# Antibody changes against a Nocardia pyridoxamine 5'-phosphate oxidase family protein

The target, from Nocardia sp. BMG51109: MTSRLSVSHLLPPDEALRRLATVRFGRLVYSRRALLAVHPVDHLVDDGVIVVHTDPATLTLTGHRQVVAYEADSIDNDTRVGWHVTVEGVVEEVGEPDRLRWYQEVWHPAAVAGRLLRIHPEIVTGAEYRGPATIMTG

The starting antibody Fv, numbered sequentially along each chain: VH: EVQLQESGAELVRPGTSVKMSCKAAGYTFTHYYIGWVKQRPGHGLEWIGDISPYRGKINYNEKFKGKATLTADTSSSTAYMQLSSLTSEDSALYYCARIPQGGIYYFDYWGQGTLVTVSA VL: DIVMTQSPASLSASVGETVTITCRASENVSIFLTWYQQKQGKSPQLLVYNADNLAEGVPSRFSGSGSGTQFSLKINSLQPEDFGSYYCQHDYNRPFTFGTGTKLEIK

Here is the predicted structure of the unmutated complex.
Amino acid sequence: MTSRLSVSHLLPPDEALRRLATVRFGRLVYSRRALLAVHPVDHLVDDGVIVVHTDPATLTLTGHRQVVAYEADSIDNDTRVGWHVTVEGVVEEVGEPDRLRWYQEVWHPAAVAGRLLRIHPEIVTGAEYRGPATIMTG
Amino acid sequence: EVQLQESGAELVRPGTSVKMSCKAAGYTFTHYYIGWVKQRPGHGLEWIGDISPYRGKINYNEKFKGKATLTADTSSSTAYMQLSSLTSEDSALYYCARIPQGGIYYFDYWGQGTLVTVSA
Amino acid sequence: DIVMTQSPASLSASVGETVTITCRASENVSIFLTWYQQKQGKSPQLLVYNADNLAEGVPSRFSGSGSGTQFSLKINSLQPEDFGSYYCQHDYNRPFTFGTGTKLEIK
Repeated sequence: MTSRLSVSHLLPPDEALRRLATVRFGRLVYSRRALLAVHPVDHLVDDGVIVVHTDPATLTLTGHRQVVAYEADSIDNDTRVGWHVTVEGVVEEVGEPDRLRWYQEVWHPAAVAGRLLRIHPEIVTGAEYRGPATIMTG
Repeated sequence: EVQLQESGAELVRPGTSVKMSCKAAGYTFTHYYIGWVKQRPGHGLEWIGDISPYRGKINYNEKFKGKATLTADTSSSTAYMQLSSLTSEDSALYYCARIPQGGIYYFDYWGQGTLVTVSA
Repeated sequence: DIVMTQSPASLSASVGETVTITCRASENVSIFLTWYQQKQGKSPQLLVYNADNLAEGVPSRFSGSGSGTQFSLKINSLQPEDFGSYYCQHDYNRPFTFGTGTKLEIK
């Protein structure tokens, strides 16, 4: 018997963003010296924008258009049922003092040092999975 | 302890306006949306609208545009709803309720309700 | 607008019984369905969000299930404090709409 993940359907972009709000953790993917780096981070979805809390050294902001990817999932390890969402979008630092204070209070970040980045989605893709293929009898 | 304390019952005449309040305590007022819900026997529960005290963003159910006006005062941690041009159909129990941040729109804590009775 | 239809509209049950209340959406609402309990004379209280997540402090005898257009709330081993009205609500898109309600009465 061979099993593979099967997509039950694709998620519309607005639903995919809503799914991100139901989990608190994902992976930030960015370019570092012509290679890809991947870091797990906590996130919050704020009115369609993804806010992540990162180590200050994780990503160097250029001040120009800079695109990252962000992905999160809720796939059960045993059944392989769940969903996965990927977002590509422009990243910038959250620098406004009132916004920083607000996110820190709502989110309760554990780290003493860190910074907040916001990701403005440009491409949002998502899928639901129904788990391994059904066993065929016969 | 999260509390939403609503203003007292109102007995009003048709064609007038009423403004009710919802005072928040036990949490940071600007961190959550406040939504408003109408309850009448035989009509169940109806979402009227919601307001973000932090952003000032307001969303109305189209059915209640022109009827309801939502405002918030961050200095007093109080949300308000005004109903205008009252008719007997506006007689109901009106709840304020808190909505979690982040694109999730269920109501996690509710006020006790304000009873509005519109009587000739 | 998405119409939420609950069944049954009322039911009578005894303490210790297991009951199931259903909610049907006229359109797909994905997992974005919430259940509230309203005891007589009281405000609604959150029971279940995102179809199957129990709110804080809610006993494990409550469980939610479903996705898309069909949802259920199951109450195992009813207790005296469980009698009252139950409402579903979707938050898939605006306007957010509530179910017609189910009144659960002691037999």

Every structure and outcome here is a computer prediction, and none is a laboratory measurement.

## 1. Heavy T30->S

Heavy T30, in CDR-H1, makes a backbone hydrogen bond with target W102. Is the serine mutant predicted to bind more tightly or more loosely than the starting design?

Neither; predicted affinity is about the same, and the starting design remains the current lead. Serine only grazes W102, which suggests that threonine's methyl group and this hydrogen bond contribute little.

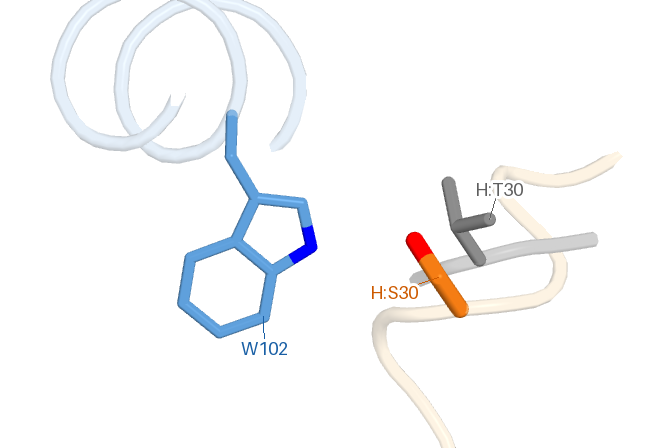
Heavy T30->S beside target W102, with the old side chain gray, the new one orange and the target blue. Throughout, dashed lines are the polar contacts of just the one model drawn; the text counts only contacts that most of the models share.

## 2. Light D91->T

Light D91, in CDR-L3, holds target R18 through a salt bridge and a backbone hydrogen bond. If we substitute threonine, do we lose predicted affinity?

No, it holds, and the lead is unchanged. The backbone bond survives, while the salt bridge goes and heavy H31 stops packing against target W102. The negative charge appears dispensable.

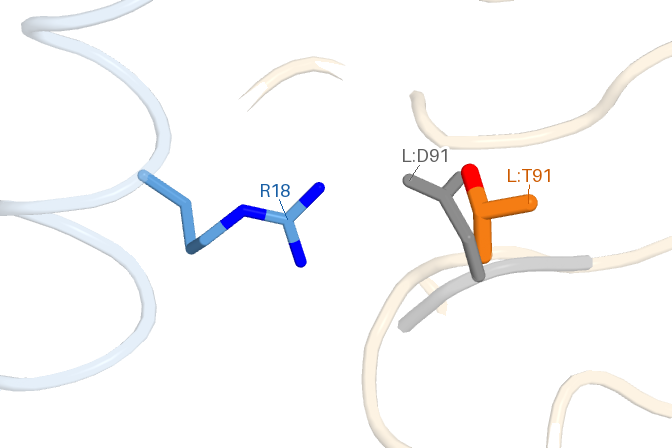
Light D91->T beside target R18.

## 3. Light F32->D

Light F32, in CDR-L1, rests against target R18. Would aspartate leave the antibody binding any differently in the model?

Yes, far more weakly, and the mutant is dropped. No reliable pose emerges. Although aspartate could in principle pair with arginine, this spot probably needs a nonpolar surface against R18's long side chain.

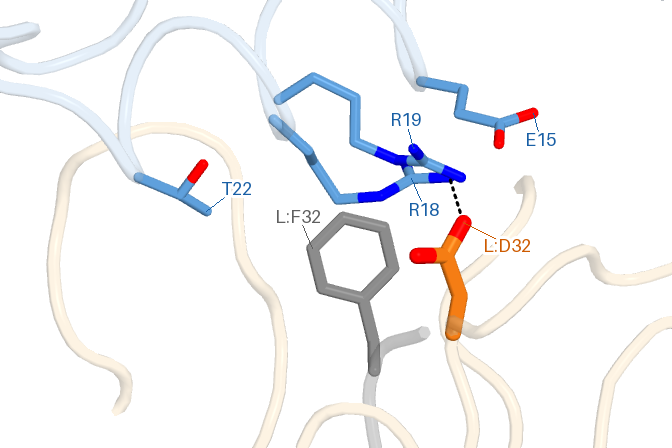
Light F32->D with target E15, R18, R19 and T22.

## 4. Heavy R55->K

Heavy R55, in CDR-H2, forms a salt bridge with target D46 but lies near the positive target R99. Is the lysine mutant a tighter or a looser binder in the prediction?

Tighter, and it becomes the current lead. Lysine pairs with both D46 and D47 of the target, though R99 remains close. Since the charge is unchanged, the slimmer side chain probably fits better beside these acids.

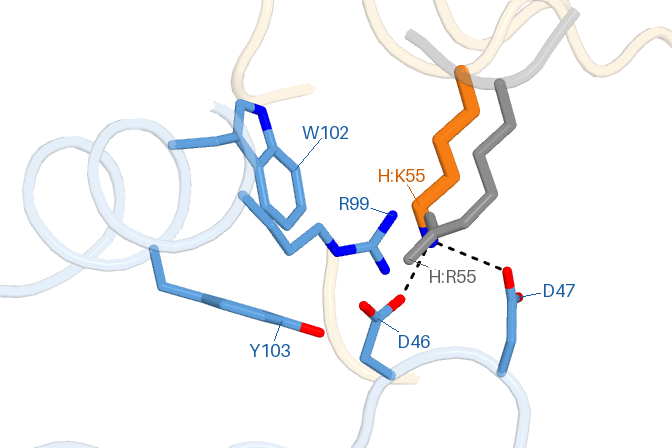
Heavy R55->K with target D46, D47, R99, W102 and Y103.

## 5. Light Y92->R

Light Y92, in CDR-L3, packs against target E15 and makes a backbone hydrogen bond with target R18. Does arginine here cost predicted affinity?

Yes, it falls, so tyrosine stays. Arginine keeps the backbone bond and gains a salt bridge to target D14, but loses the E15 packing and puts positive charge near R18. The new ion pair seems a poor substitute for the ring.

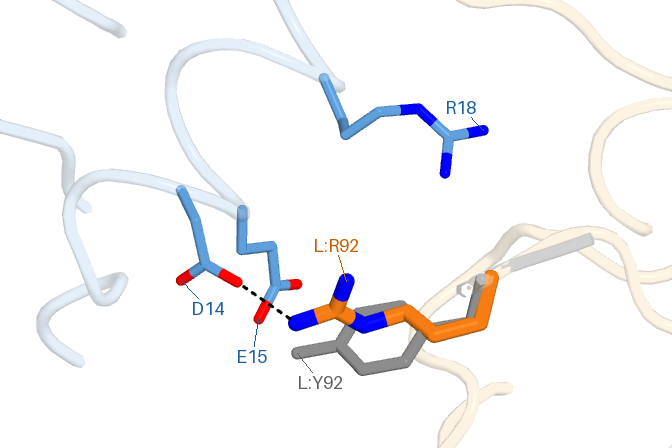
Light Y92->R with target D14, E15 and R18.

## 6. Light N28->E

Light N28, in CDR-L1, only brushes target E15. Would glutamate alter the computed binding?

Yes, it weakens, and the change is discarded. Glutamate sets its negative charge next to that of E15, so repulsion is the likely cause. Even a marginal position can carry a penalty.

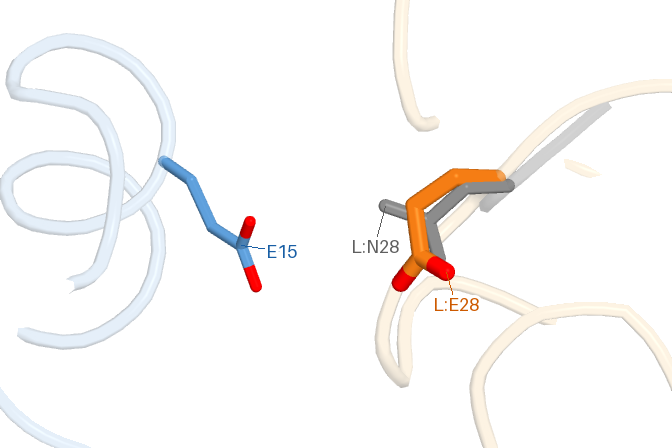
Light N28->E beside target E15.

## 7. Light D91->R

Light D91 still has its salt bridge and backbone hydrogen bond with target R18. Relative to the current lead, is the arginine mutant expected to be tighter or looser?

Much looser, and it is set aside. The model cannot place the complex with confidence. Neutral threonine is tolerated here, so the trouble is probably a bulky positive side chain facing R18.

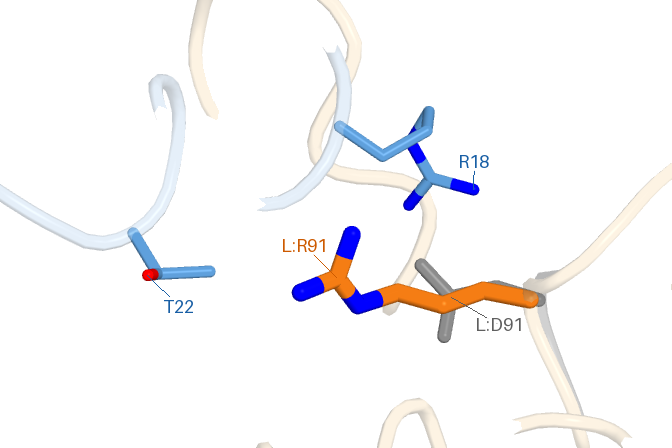
Light D91->R, overlaid on the lead's pose, with target R18 and T22.

## 8. Heavy T30->V

Heavy T30 meets target W102 through a backbone hydrogen bond. If we put valine here, does modelled affinity drop?

Yes, it does, and threonine is retained. The bond persists, so the contacts do not explain the loss. The hydroxyl shared by threonine and serine may suit this position better than a purely nonpolar group.

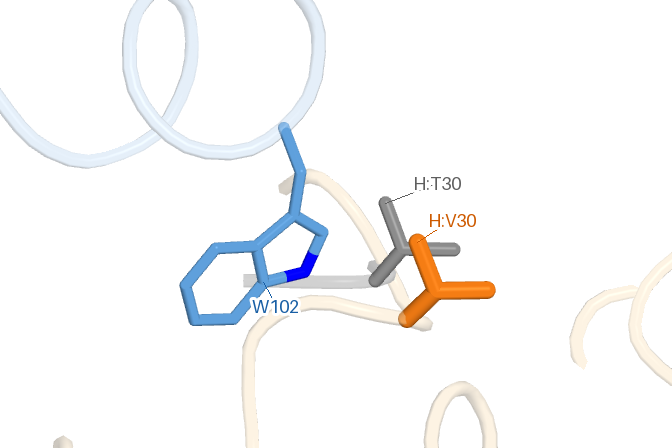
Heavy T30->V beside target W102.

## 9. Light S30->T

Light S30, in CDR-L1, hydrogen-bonds to target E15 and R19 and packs against E15. Would threonine make any difference to predicted binding?

Yes, it becomes far weaker, so serine stays. No dependable pose is found. Threonine keeps the hydroxyl, but its extra methyl may crowd a snug site or turn that hydroxyl away from its partners.

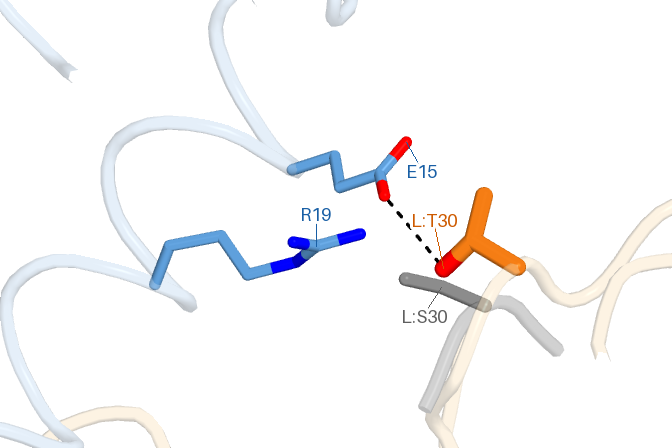
Light S30->T with target E15 and R19.

## 10. Light Y92->K

Light Y92 lies against target E15, with a backbone hydrogen bond to target R18. Is the lysine mutant computed to be tighter or looser than the current lead?

Looser, and the lead stands. Lysine keeps only the backbone bond. Across the interface, heavy T28 gains a hydrogen bond to target E105, while heavy T30 and Y54 lose their contacts with target W102, and heavy H31 its packing on target V106. Losing the ring may let the whole antibody shift.

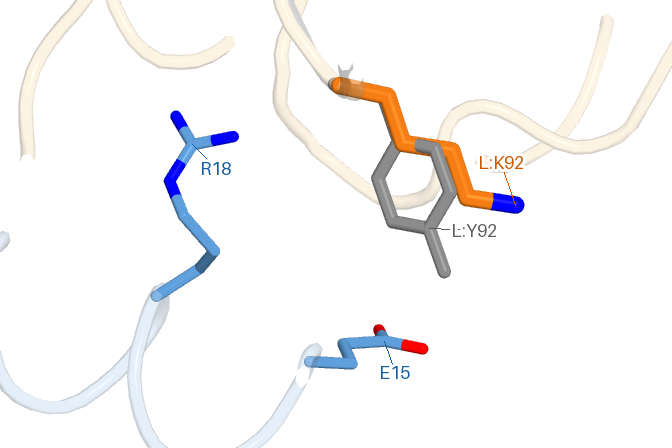
Light Y92->K with target E15 and R18.

## 11. Heavy G103->D

Heavy G103, in CDR-H3, makes a backbone hydrogen bond with target R18. If we introduce aspartate, do we lose predicted affinity?

No, we gain it, and this mutant is the new lead. Aspartate keeps that bond, packs against target V45, D46 and D47, and hydrogen-bonds to the backbone of target D47 and G48. Light F32 also picks up target T22. The added packing and hydrogen bonds apparently outweigh repulsion from D46 and D47.

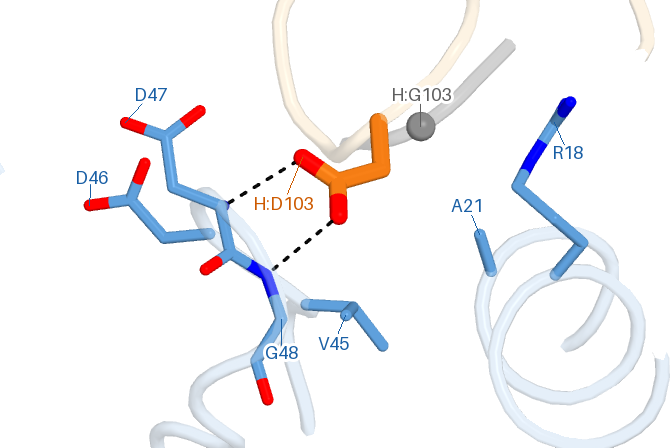
Heavy G103->D with target R18, A21, V45, D46, D47 and G48.

## 12. Light F32->I

Light F32 now packs against target R18, R19 and T22. Would isoleucine bind any differently in the model?

No, essentially the same, and the lead keeps phenylalanine. Isoleucine packs only against R18. Taken with the aspartate result, this suggests that nonpolar contact with R18 matters more than an aromatic ring.

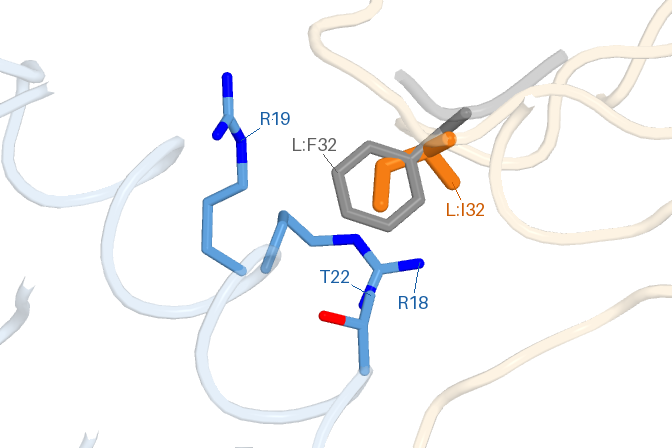
Light F32->I with target R18, R19 and T22.

## 13. Heavy K55->R

Heavy K55 forms salt bridges with target D46 and D47, sits near target R99 and now packs against target W102. Is the arginine mutant predicted to be tighter or looser?

Far looser, so lysine remains. Arginine keeps the salt bridges and the proximity to R99, but loses the W102 packing. Ion pairs alone therefore cannot explain the preference, and lysine's fit against the tryptophan probably contributes.

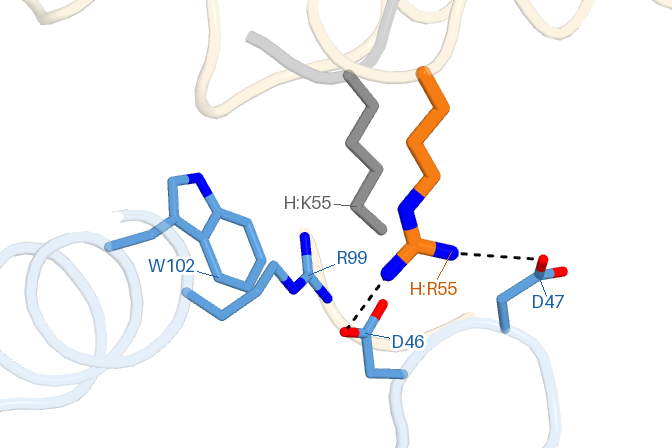
Heavy K55->R with target D46, D47, R99 and W102.

## 14. Heavy G102->F

Heavy G102, in CDR-H3, makes only glancing contact with target A21, L44 and V45. Does phenylalanine here reduce computed affinity?

No, it raises it, and the mutant takes over as the current lead. The ring packs against L44 and D46 on a target strand, and W102, Y103 and V106 on a target helix. It probably fills a largely hydrophobic hollow that glycine leaves empty.

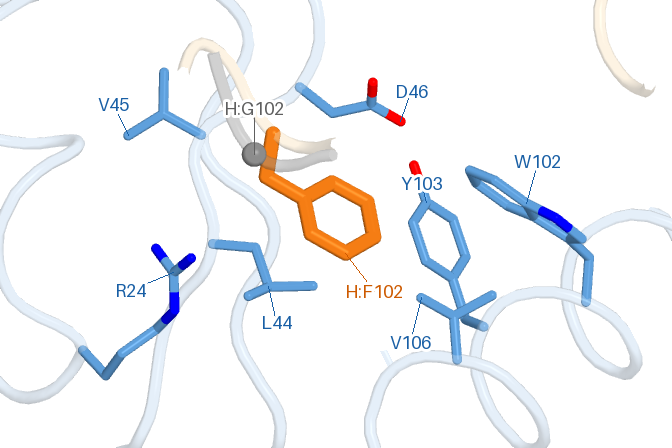
Heavy G102->F with target R24, L44, V45, D46, W102, Y103 and V106.

## 15. Light N28->H

Light N28 now hydrogen-bonds to target E15. Would histidine shift the predicted binding?

No, not appreciably, and asparagine stays. Histidine keeps the bond and adds packing against E15. Meanwhile light D91 gains a salt bridge to target R18, and light Y92 loses its packing there. Either hydrogen-bond donor seems to suit E15.

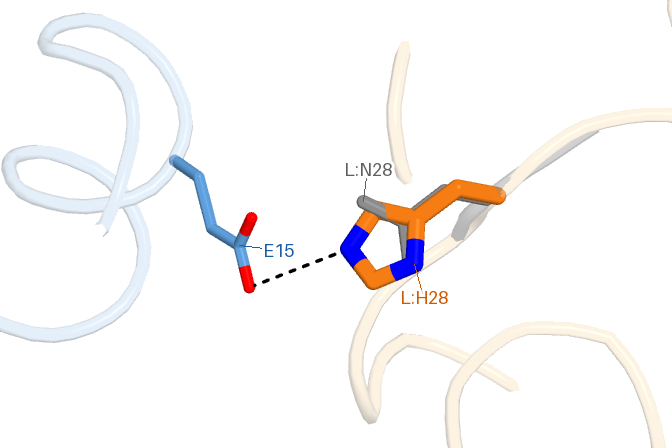
Light N28->H beside target E15.

## 16. Light Y92->H

Light Y92 packs against target E15 and R18 and keeps its backbone hydrogen bond with R18. Against the current lead, is the histidine mutant modelled as tighter or looser?

Looser, and it is not kept. Only the backbone bond remains at this position. Light D91 gains a salt bridge to R18, but light N28 loses its bond to E15 and heavy D103 its packing on target D47. Every replacement tried here gives up the E15 packing, which probably depends on tyrosine's broad ring.

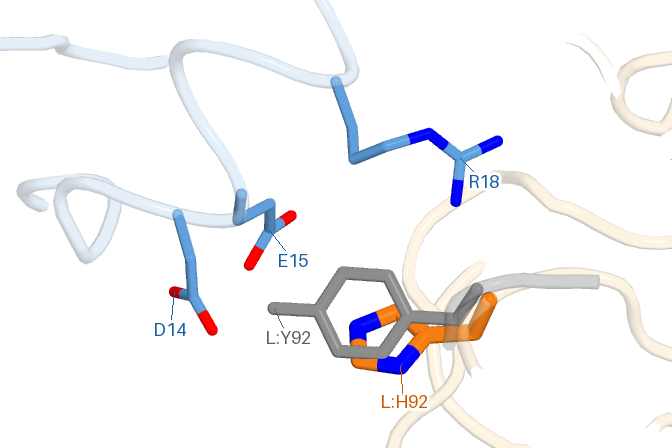
Light Y92->H with target D14, E15 and R18.

## 17. Heavy F102->Y

Heavy F102 nestles against target L44, D46, W102, Y103 and V106. If we change it to tyrosine, do we lose predicted affinity?

Yes, it declines, so phenylalanine stays. Tyrosine keeps L44, D46 and V106 but loses W102 and Y103. Heavy H31 gains packing on target W102, while heavy T30 loses its backbone bond there. The added hydroxyl probably fits the hollow poorly and displaces the ring.

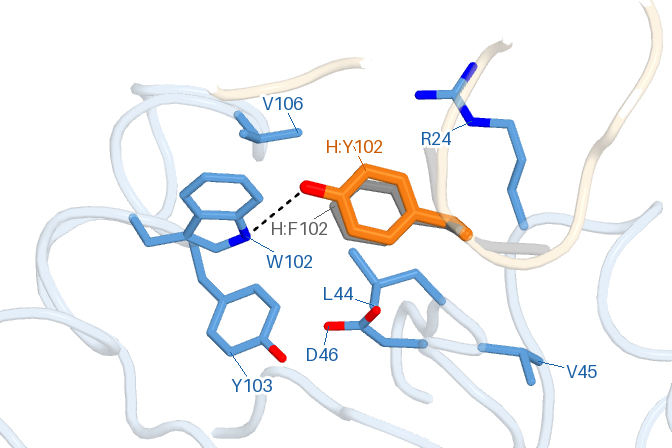
Heavy F102->Y with target R24, L44, V45, D46, W102, Y103 and V106.

## What this target wants

The best design carries heavy R55->K, G102->F and G103->D. Its modelled interface is confident, and it is predicted to bind far better than the starting design.

Its sequence: VH: EVQLQESGAELVRPGTSVKMSCKAAGYTFTHYYIGWVKQRPGHGLEWIGDISPYKGKINYNEKFKGKATLTADTSSSTAYMQLSSLTSEDSALYYCARIPQFDIYYFDYWGQGTLVTVSA VL: DIVMTQSPASLSASVGETVTITCRASENVSIFLTWYQQKQGKSPQLLVYNADNLAEGVPSRFSGSGSGTQFSLKINSLQPEDFGSYYCQHDYNRPFTFGTGTKLEIK

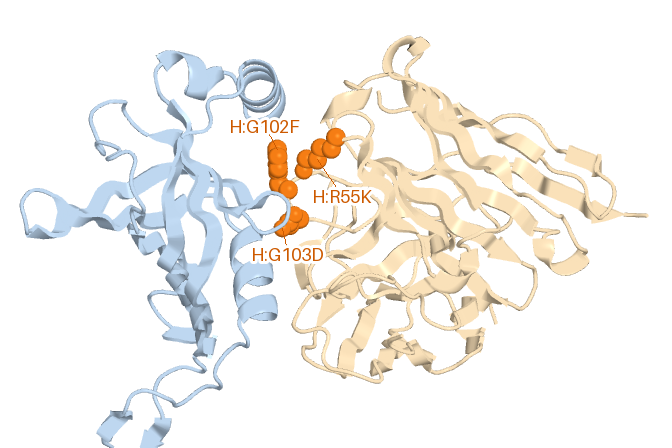
The final complex, with the target pale blue, the antibody pale orange and the changed side chains as orange spheres.

On the heavy chain, the predictions favor filling space with closely fitting side chains. Phenylalanine at heavy 102 occupies the hollow lined by target L44, W102, Y103 and V106, and aspartate at heavy 103 bonds to the backbone of target D47 and G48. Lysine at heavy 55 pairs with target D46 and D47 while resting against target W102. Heavy 30 does best with a small hydroxyl-bearing residue.

On the light chain, they favor preserving the grip on the target helix carrying E15, R18 and R19. That means serine at light 30, tyrosine at light 92, a hydrophobic residue at light 32 and a hydrogen-bond donor at light 28. Light 91 accepts aspartate or threonine.

The predictions argue against negative charge at light 28 or 32 and positive charge at light 91 or 92. They also warn against assuming that similar residues are interchangeable: threonine at light 30, arginine at heavy 55 and tyrosine at heavy 102 all lower predicted affinity.